The target is the bacterial small ribosomal subunit protein bS16.

Target sequence: MVIIRLARGGSKKRPFYNIVATDSRNRRDGRFIERVGFYNPVATKGESLRIAQDRLTYWQGVGAQLSPTVERLVKEAAKAQPAA

Starting antibody Fv, numbered sequentially along each chain: VH: EVQLVESGGGLVQPGGSLRLSCAASGFTFSRHFMNWVRQAPGKGLEWVGEINQYRKYITTHYAESVKGRFTISRDDSKNSLYLQMNSLKTEDTAVYYCARTDDDYNDNEDYFYGFDPWGQGTTVTVSS VL: DIVMTQTPLSLSVTPGQPASISCKSSQSVAAAFLEYGLNWVLQKPGQSPQRLIYETSNRSSGVPDRFSGSGSGTDFTLKISRVEAEDVGVYYCMQNMFSPTFGQGTKLEIK

This is the structural model for those sequences.
Amino acid sequence: MVIIRLARGGSKKRPFYNIVATDSRNRRDGRFIERVGFYNPVATKGESLRIAQDRLTYWQGVGAQLSPTVERLVKEAAKAQPAA
Amino acid sequence: EVQLVESGGGLVQPGGSLRLSCAASGFTFSRHFMNWVRQAPGKGLEWVGEINQYRKYITTHYAESVKGRFTISRDDSKNSLYLQMNSLKTEDTAVYYCARTDDDYNDNEDYFYGFDPWGQGTTVTVSS
Amino acid sequence: DIVMTQTPLSLSVTPGQPASISCKSSQSVAAAFLEYGLNWVLQKPGQSPQRLIYETSNRSSGVPDRFSGSGSGTDFTLKISRVEAEDVGVYYCMQNMFSPTFGQGTKLEIK
């Protein structure tokens, strides 16, 4: 099953996250199928969240599930952005 | 040693097709995103596209200038990367490099290390 | 697409002197992410490109410590503290946080 989840990047003191499509069976491998966005919770300049909406739509269309955190971030992004 | 070797370049007419190959050795090919990058004569580098294959899942992304005309594929059993170029234009004339994405993955920690290594390049000339 | 703009496009340096190359992105909105995937690439005359710096400031294996990278937001810099003859070539900044894009290149020559 494919899930859309956060994957931590960067250093411990500067949290940064990829938003990735991954196979739920390979959680320990750390590898992912595709990056579909980024989240920087401590951004002081520019955008804190970026989602490739066309890729997210594709994965959801083939049955991928969003993690609870990604689901929240997607909802927050939809409220803040003009309709695509 | 980690090595990438391109082949298949040549002279082709506008509207024609050509298939490039990249042979990889010295690393676990299946663990890496692979890229094509080109350089027109006297010009800078331009990313062409990327491919990842993870189990049955294959994902590709392309620069807008080649989308719909170029297709990237790979055969992990042969450590090989391919670029199928169709509907070639004179602006596609370039040296084509394959390049390995050298990102580091572990338990939910990803690092972006750019491209390393690069191949030696293969020359494509699109001319009447 | 994110346009990366380098200055200068050409640089002529006396051996032993410092050099500095600037790279600026077209999008301030993406600035929060660029430093995590900002790279410097060197193409020596007649050779294929090679990675110098990744993640803004980390030297690739075998790169001398006279090379240093810095920056954040939309503005990034590559510095060479003391230029040597082997440093000639074209230097590109590149980002791979999004669809990869390269700067125009900066040709470094020895004066």
């Amino acid at each position: 099953m494919v899930i859309i989840r956060l994957a931590r990047g960067g250093s411990k003191k500067r949290p940064f996250y990829n938003i990735v499509a991954t196979d739920s069976r390979n959680r320990r491998d750390g590898r992912f199928i595709e990056r579909v966005g980024f989240y920087n919770p401590v951004a002081t300049k520019g955008e804190s969240l970026r989602i490739a909406q066309d890729r997210l739509t594709y994965w959801q269309g083939v049955g991928a599930q969003l993690s609870p955190t990604v689901e929240r971030l997607v909802k927050e992004a939809a409220k803040a952005q003009p309709a695509a | 040693e980690v090595q990438l070797v391109e082949s298949g370049g040549g002279l082709v007419q506008p509207g024609g097709s050509l298939r490039l190959s990249c042979a990889a050795s010295g690393f676990t090919f299946s663990r890496h995103f692979m890229n094509w990058v080109r350089q027109a004569p006297g010009k800078g580098l331009e990313w062409v596209g990327e491919i990842n294959q993870y189990r049955k899942y294959i994902t590709t992304h392309y620069a807008e200038s080649v989308k719909g005309r170029f297709t990237i594929s790979r055969d992990d059993s042969k450590n090989s990367l391919y670029l199928q170029m169709n509907s070639l234009k004179t602006e596609d004339t370039a040296v084509y490099y394959c390049a390995r994405t050298d990102d580091d993955y572990n338990d939910n920690e990803d690092y972006f290390y750019g491209f390393d290594p690069w191949g030696q390049g293969t020359t494509v000339t699109v001319s009447s | 697409d994110i346009v990366m703009t380098q200055t200068p496009l050409s640089l002529s340096v006396t051996p032993g002197q410092p050099a500095s190359i600037s790279c600026k992105s077209s999008q301030s909105v993406a600035a929060a992410f660029l430093e995590y995937g900002l790279n410097w690439v060197l193409q020596k005359p007649g050779q294929s490109p090679q990675r110098l710096i990744y993640e803004t400031s980390n030297r690739s294996s075998g790169v001398p410590d006279r090379f240093s990278g810095s920056g954040s937001g939309t503005d990034f810099t590559l510095k060479i503290s003391r230029v040597e003859a082997e440093d000639v070539g074209v230097y590109y900044c590149m980002q791979n946080m999004f669809s990869p894009t390269f700067g125009q290149g900066t040709k470094l020559e020895i004066k």

Every structure and binding outcome described here comes from computation, and none from experiment.

Design 1 makes the substitution VL F33→T, and the predicted verdict is destabilizing for binding. In the starting design, this CDR-L1 phenylalanine lies against target F16, F38, Y39 and the stretch from E47 to R50. The threonine variant cannot be placed reliably on the target, so its contacts are unknown, but a small polar side chain probably cannot cover this partly aromatic surface. The starting design is kept.

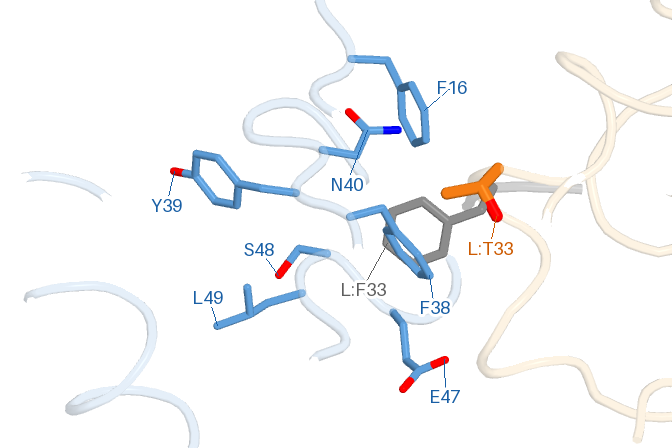
VL F33→T, with the old side chain in gray, the new one in orange and target residues, including F16, F38 and Y39, in blue. Each close-up shows one of several predicted models, with close polar atoms joined by dashes; the text goes by what most predictions agree on, which may be fewer bonds.

Design 2, VL V29→E, is predicted to be strongly affinity-enhancing. Valine and glutamate alike rest against target E47 and form a main-chain hydrogen bond with it. Elsewhere, VL A32 gains packing against target N40 and A43, and VH Y105 against target R31. The unchanged local contacts do not explain so large a gain, although a negative charge may suit the nearby target R50. This becomes the best design so far.

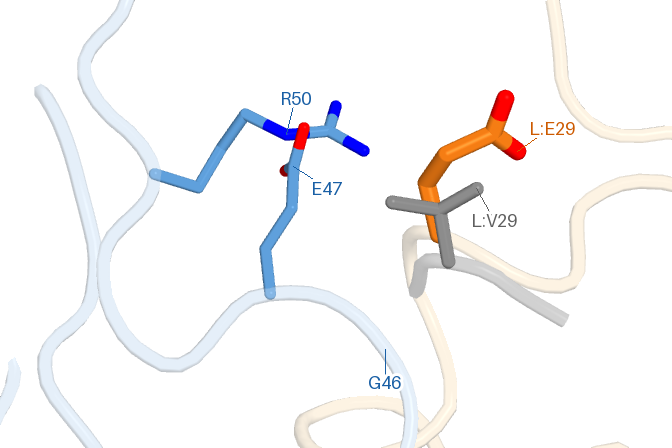
VL V29→E beside target G46, E47 and R50.

With VL E35→W + VL Y36→L introduced in design 3, predicted affinity falls sharply. Tryptophan lies against target R14 but cannot form the salt bridge that glutamate makes with it. Leucine keeps the tyrosine's contact with target F16 but not with G10, and several VH contacts rearrange. Either the lost charge pair or the lost ring could be responsible, and neither substitution is kept.

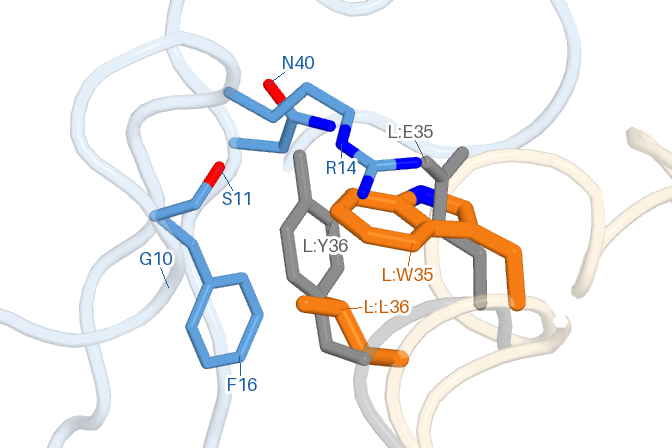
VL E35→W + VL Y36→L with target G10, R14 and F16.

Design 4 combines VH Y111→F + VL A30→V, and the computed verdict is stabilizing for binding. Without its hydroxyl, the CDR-H3 ring still sits on target G10 but no longer on G9. VL residue 30 only grazes target R50, whether alanine or valine. Both substitutions add hydrophobic character, but the contacts neither explain the gain nor show which one supplies it. Both are carried forward in the new best design so far.

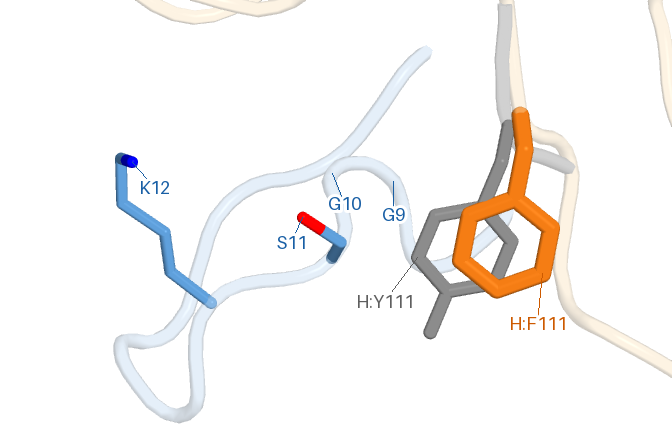
VH Y111→F beside target G9, G10, S11 and K12.

Design 5, VL F33→R, is modelled as strongly affinity-lowering. Arginine still reaches target F16 but gives up F38 and the stretch from E47 to R50, and it brings a positive charge close to target R14. Some CDR-H2 hydrogen bonds also disappear. Charge repulsion on top of lost aromatic packing is a plausible cause, and design 4 remains the best so far.

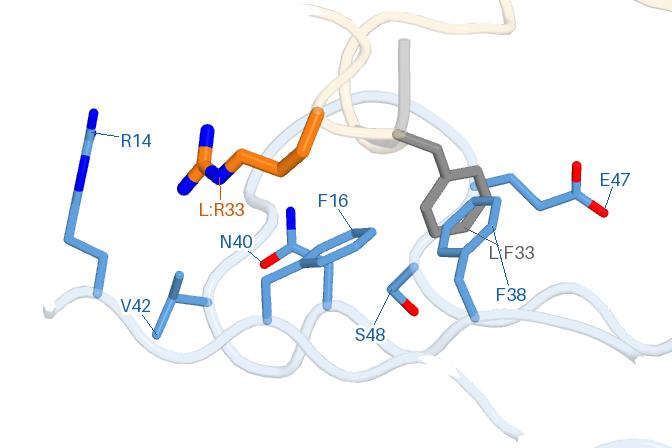
VL F33→R among target R14, F16, F38 and E47.

With VH D110→Y introduced in design 6, predicted affinity holds steady. The main-chain hydrogen bond to target R8 persists, as does packing against F32. Tyrosine adds contact with target N18 and R35 and a backbone hydrogen bond to N18, while VL E55 loses its hold on target G10 and S11. These gains and losses may cancel, and design 4 stays in place.

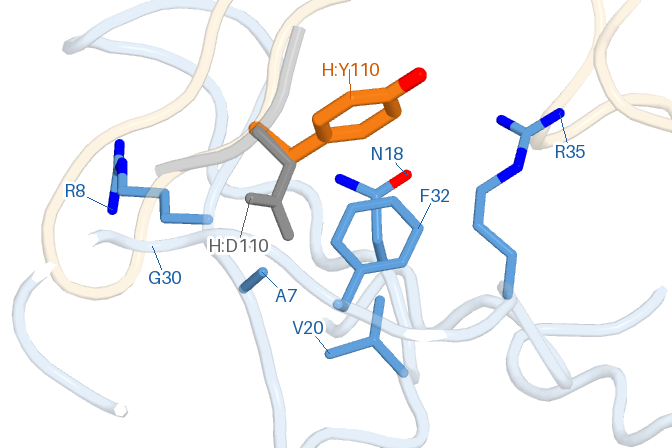
VH D110→Y with target R8, N18, F32 and R35.

Design 7 makes the substitution VL N96→G, with a predicted verdict of neutral for binding. The CDR-L3 asparagine has a backbone hydrogen bond to target R35, which glycine scarcely contacts. CDR-H3 also adjusts: VH N108 and D110 lose their main-chain bonds to target R8, while VH F111, F112 and Y113 pick up target F32, S11 and N18, respectively. This exchange may compensate, and the substitution is not adopted.

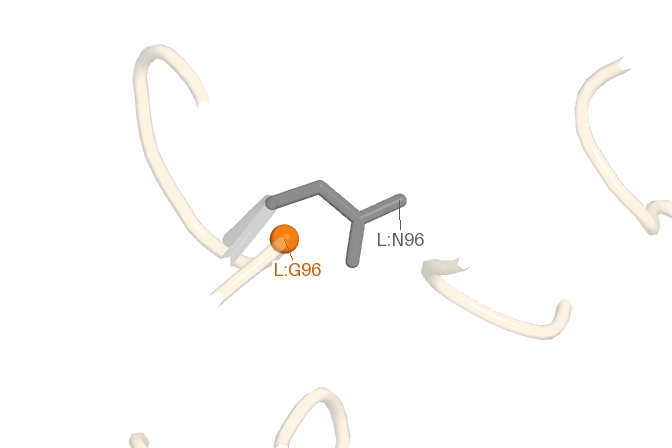
VL N96→G, with no target residue near enough to be drawn.

Design 8, VL E29→R, is predicted to be affinity-lowering. Arginine preserves the main-chain hydrogen bond and the packing at target E47, but puts a positive charge near target R50. Valine, glutamate and arginine all make the same E47 contacts, so their differences more likely reflect electrostatics. Glutamate is retained.

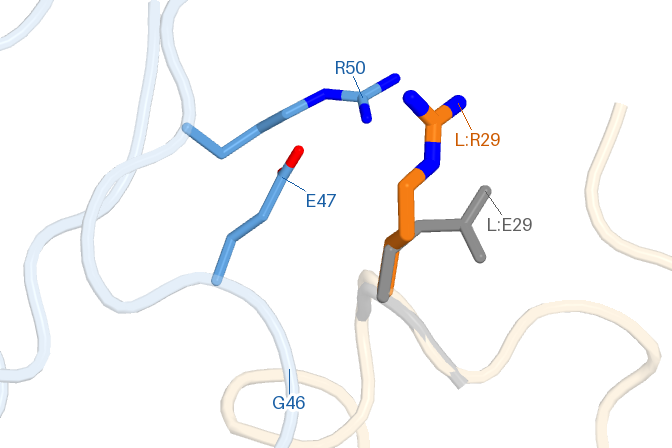
VL E29→R beside target G46, E47 and R50.

With VL Y36→V introduced in design 9, computed affinity drops steeply. Valine touches target F16, as tyrosine does, and also meets G10, so the local contacts do not account for the drop. Farther away, VH Y57 releases target D23 and VH N108 loses its main-chain bond to target R8. The large tyrosine ring may help seat the Fv as a whole, and it is kept.

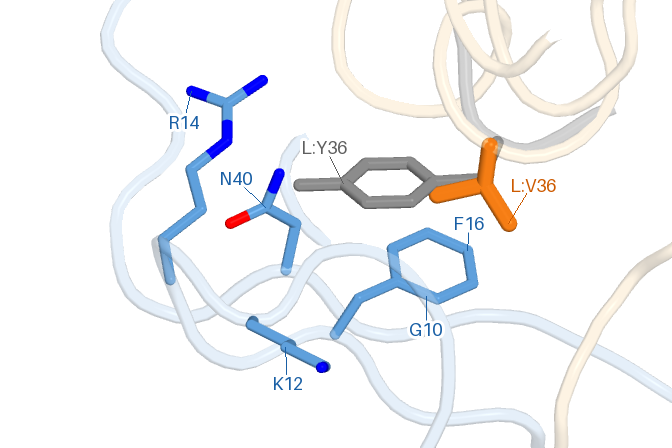
VL Y36→V with target G10, R14 and F16.

Design 10 combines VH Y105→R + VL A31→K, and the predicted verdict is strongly destabilizing for binding. The tyrosine lies against target R31 and F32, whereas arginine meets only G30. Lysine, like alanine, contacts target K45, but the neighboring VL E29 and A32 lose contacts with target E47 and N40. Each substitution adds positive charge near a basic target residue, which may be unfavorable, though their effects cannot be separated. Both are dropped.

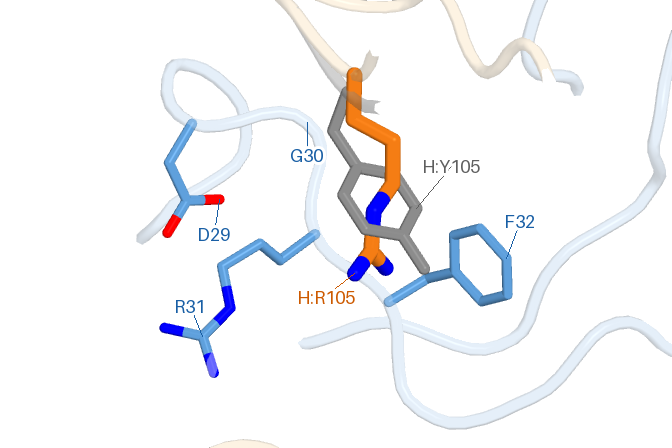
VH Y105→R beside target D29, G30, R31 and F32.

Design 11, VL F33→S, is modelled as affinity-lowering. Serine remains in contact with target F16 and F38 but does not reach the stretch from E47 to R50. The adjacent VL A32 also stops packing against target N40, and CDR-H2 loosens at target D23. As with threonine, the side chain appears too small and polar for this site, and phenylalanine stays.

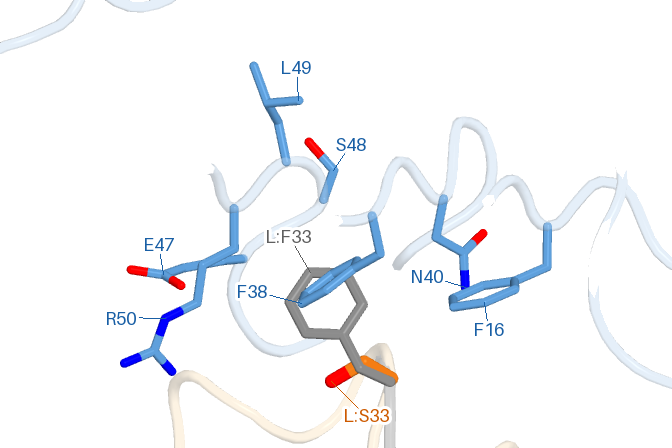
VL F33→S among target F16, F38 and E47 to R50.

With VH R55→K + VH Y57→D introduced in design 12, predicted affinity falls by a wide margin. In the best design so far, the arginine forms a salt bridge with target D23, while the tyrosine hydrogen-bonds to D23 and covers target V2 and I33. No dependable binding arrangement emerges for the variant. Lysine conserves the charge, so an aspartate replacing a ring beside acidic D23 is the likelier cause, although it is not tested alone. Neither substitution is kept.

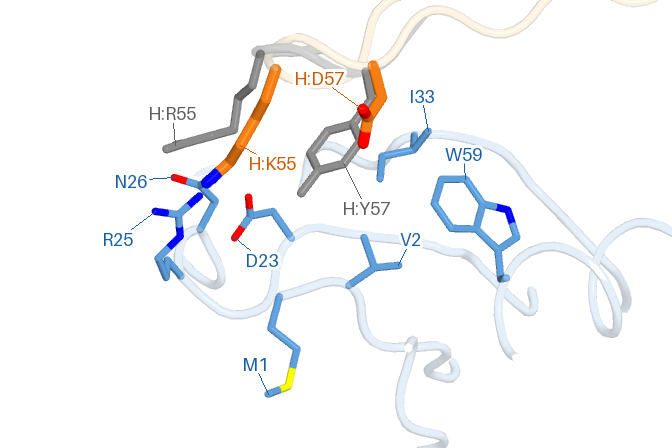
VH R55→K + VH Y57→D, superposed on the earlier design's pose, with target V2, D23, R25 and I33.

Design 13 pairs VH N108→I + VL F33→G, and the computed verdict is strongly destabilizing for binding. Isoleucine trades the asparagine's main-chain bond to target R8 for packing against A7 and G30. Glycine leaves only a marginal contact with target F16 where the ring had a broad footprint, and the binder shifts on the target. Losing the ring fits the other results at VL position 33, but the VH substitution may also contribute. Design 4 is retained.

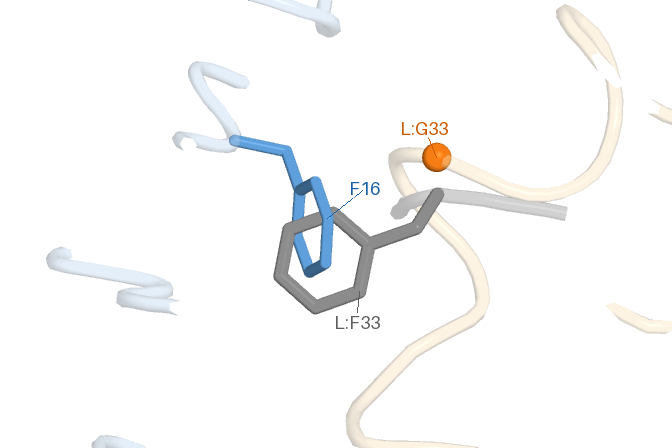
VL F33→G near target F16, with the earlier binder superposed on the new pose.

Design 14, VH Y105→A + VL F98→I, is predicted to be affinity-preserving. Alanine gives up the tyrosine's contacts with target R31 and F32 and only brushes D29. Isoleucine meets target F38 and R50, just as phenylalanine does. Unless the effects offset each other, neither ring is essential, which suggests that design 10 suffers from something other than the missing tyrosine. The pair is not carried forward.

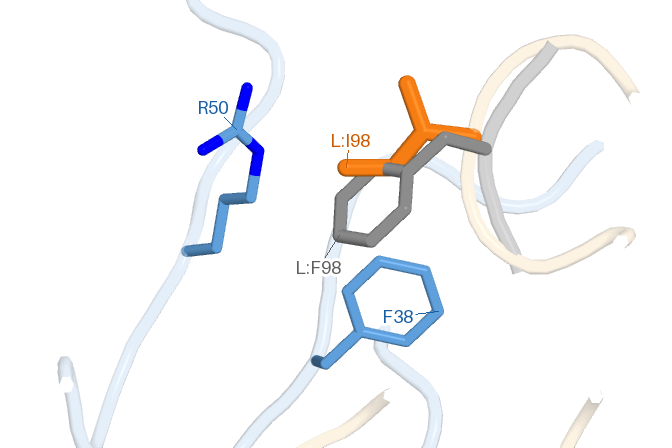
VL F98→I with target F38 and R50.

With VH D110→Y + VL G37→L introduced in design 15, predicted affinity rises. Tyrosine keeps the aspartate's main-chain bond to target R8 and its contact with F32. Glycine has no consistent contact with the target, whereas leucine settles against F16 and F38, extending the hydrophobic contact made by VL F33. Because VH D110→Y alone is neutral on the same background, the leucine probably supplies the gain, by itself or together with the tyrosine. Both enter the new best design so far.

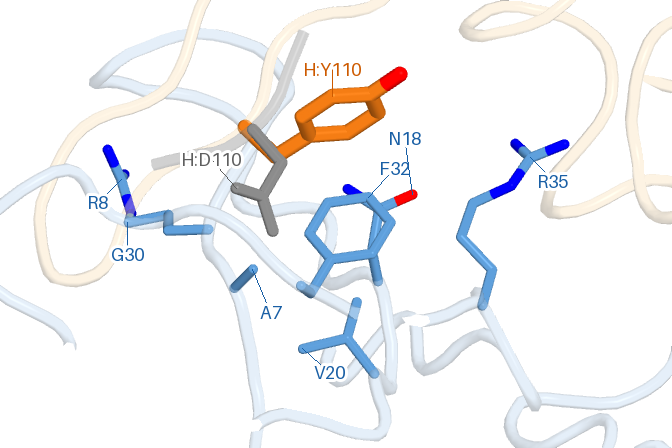
VH D110→Y beside target A7, R8, N18 and F32.

Design 16 makes the substitution VH E109→D, and the predicted verdict is neutral for binding. Glutamate only skims target A7 and R8, and aspartate only R8. Shortening a peripheral side chain while keeping its charge presumably changes little. Design 15 remains the best so far.

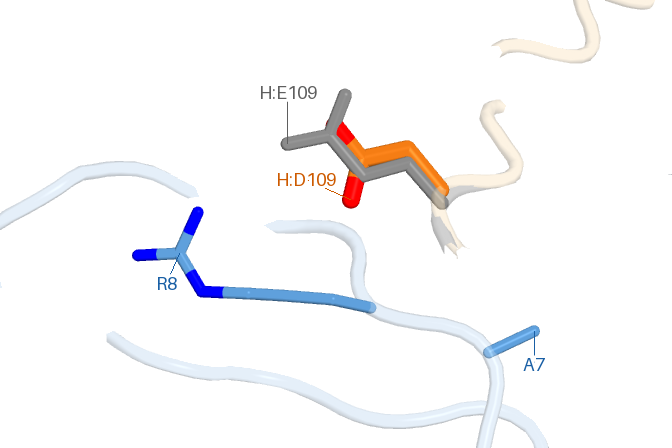
VH E109→D near target A7 and R8.

Design 17, VH R55→S, is modelled as affinity-preserving. Arginine here rests against target D23 and N26, while serine makes no lasting contact. Nearby interactions reshuffle, perhaps in compensation: VH R31 gains a salt bridge with target D29, while VH S30 and N52 lose hydrogen bonds to target R31 and F32. The arginine thus seems dispensable, which adds to the suspicion on VH Y57→D in design 12. Serine is not adopted.

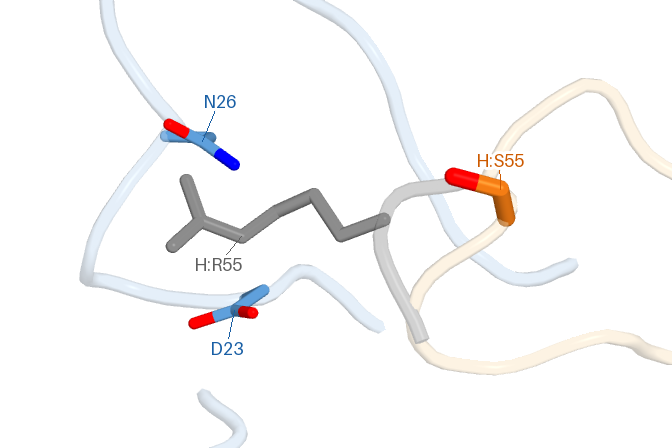
VH R55→S with target D23 and N26.

The best design overall is design 15, which carries VH D110→Y + VH Y111→F + VL V29→E + VL A30→V + VL G37→L. Its predicted binding is far better than that of the starting design, and its interface is modelled with confidence.

Final sequence: VH: EVQLVESGGGLVQPGGSLRLSCAASGFTFSRHFMNWVRQAPGKGLEWVGEINQYRKYITTHYAESVKGRFTISRDDSKNSLYLQMNSLKTEDTAVYYCARTDDDYNDNEYFFYGFDPWGQGTTVTVSS VL: DIVMTQTPLSLSVTPGQPASISCKSSQSEVAAFLEYLLNWVLQKPGQSPQRLIYETSNRSSGVPDRFSGSGSGTDFTLKISRVEAEDVGVYYCMQNMFSPTFGQGTKLEIK

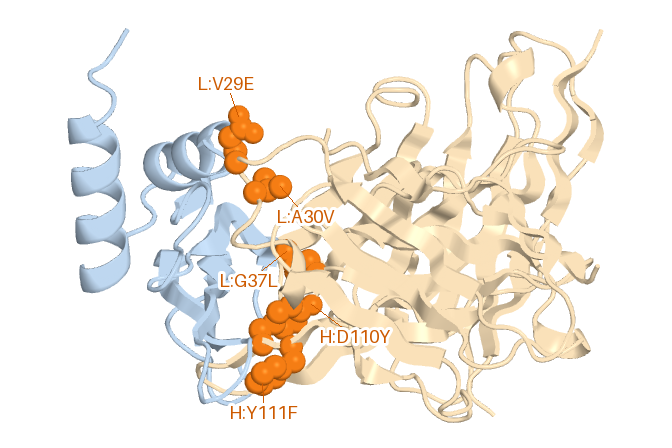
The whole final complex, with the target in pale blue, the binder in pale orange and side chains that differ from the start as orange spheres.

The predictions favor a binder that covers target F16 and F38 with large, mostly nonpolar side chains from CDR-L1: phenylalanine at VL 33, tyrosine at VL 36 and leucine at VL 37. Around this patch they favor acidic residues facing basic ones. The clearest case is glutamate at VL 29, near target R50, and the salt bridge from VL E35 to target R14 may also matter, though it is only removed in a paired substitution.

In VH, the favored design keeps Y57 against target V2, D23 and I33, and places F111 by the glycines at target positions 9 and 10, although neither position is tested alone. Its CDR-H3 backbone pairs with target R8, with either aspartate or tyrosine at VH 110. VH 55 and 109 and VL 96 accept smaller residues, as do VH 105 and VL 98 when changed together.

The predictions disfavor small, polar or positively charged residues at VL 33, a smaller aliphatic residue at VL 36 and, less certainly, an acid at VH 57. They also argue against new positive charge near target R14 or R50, and possibly near target R31 or K45.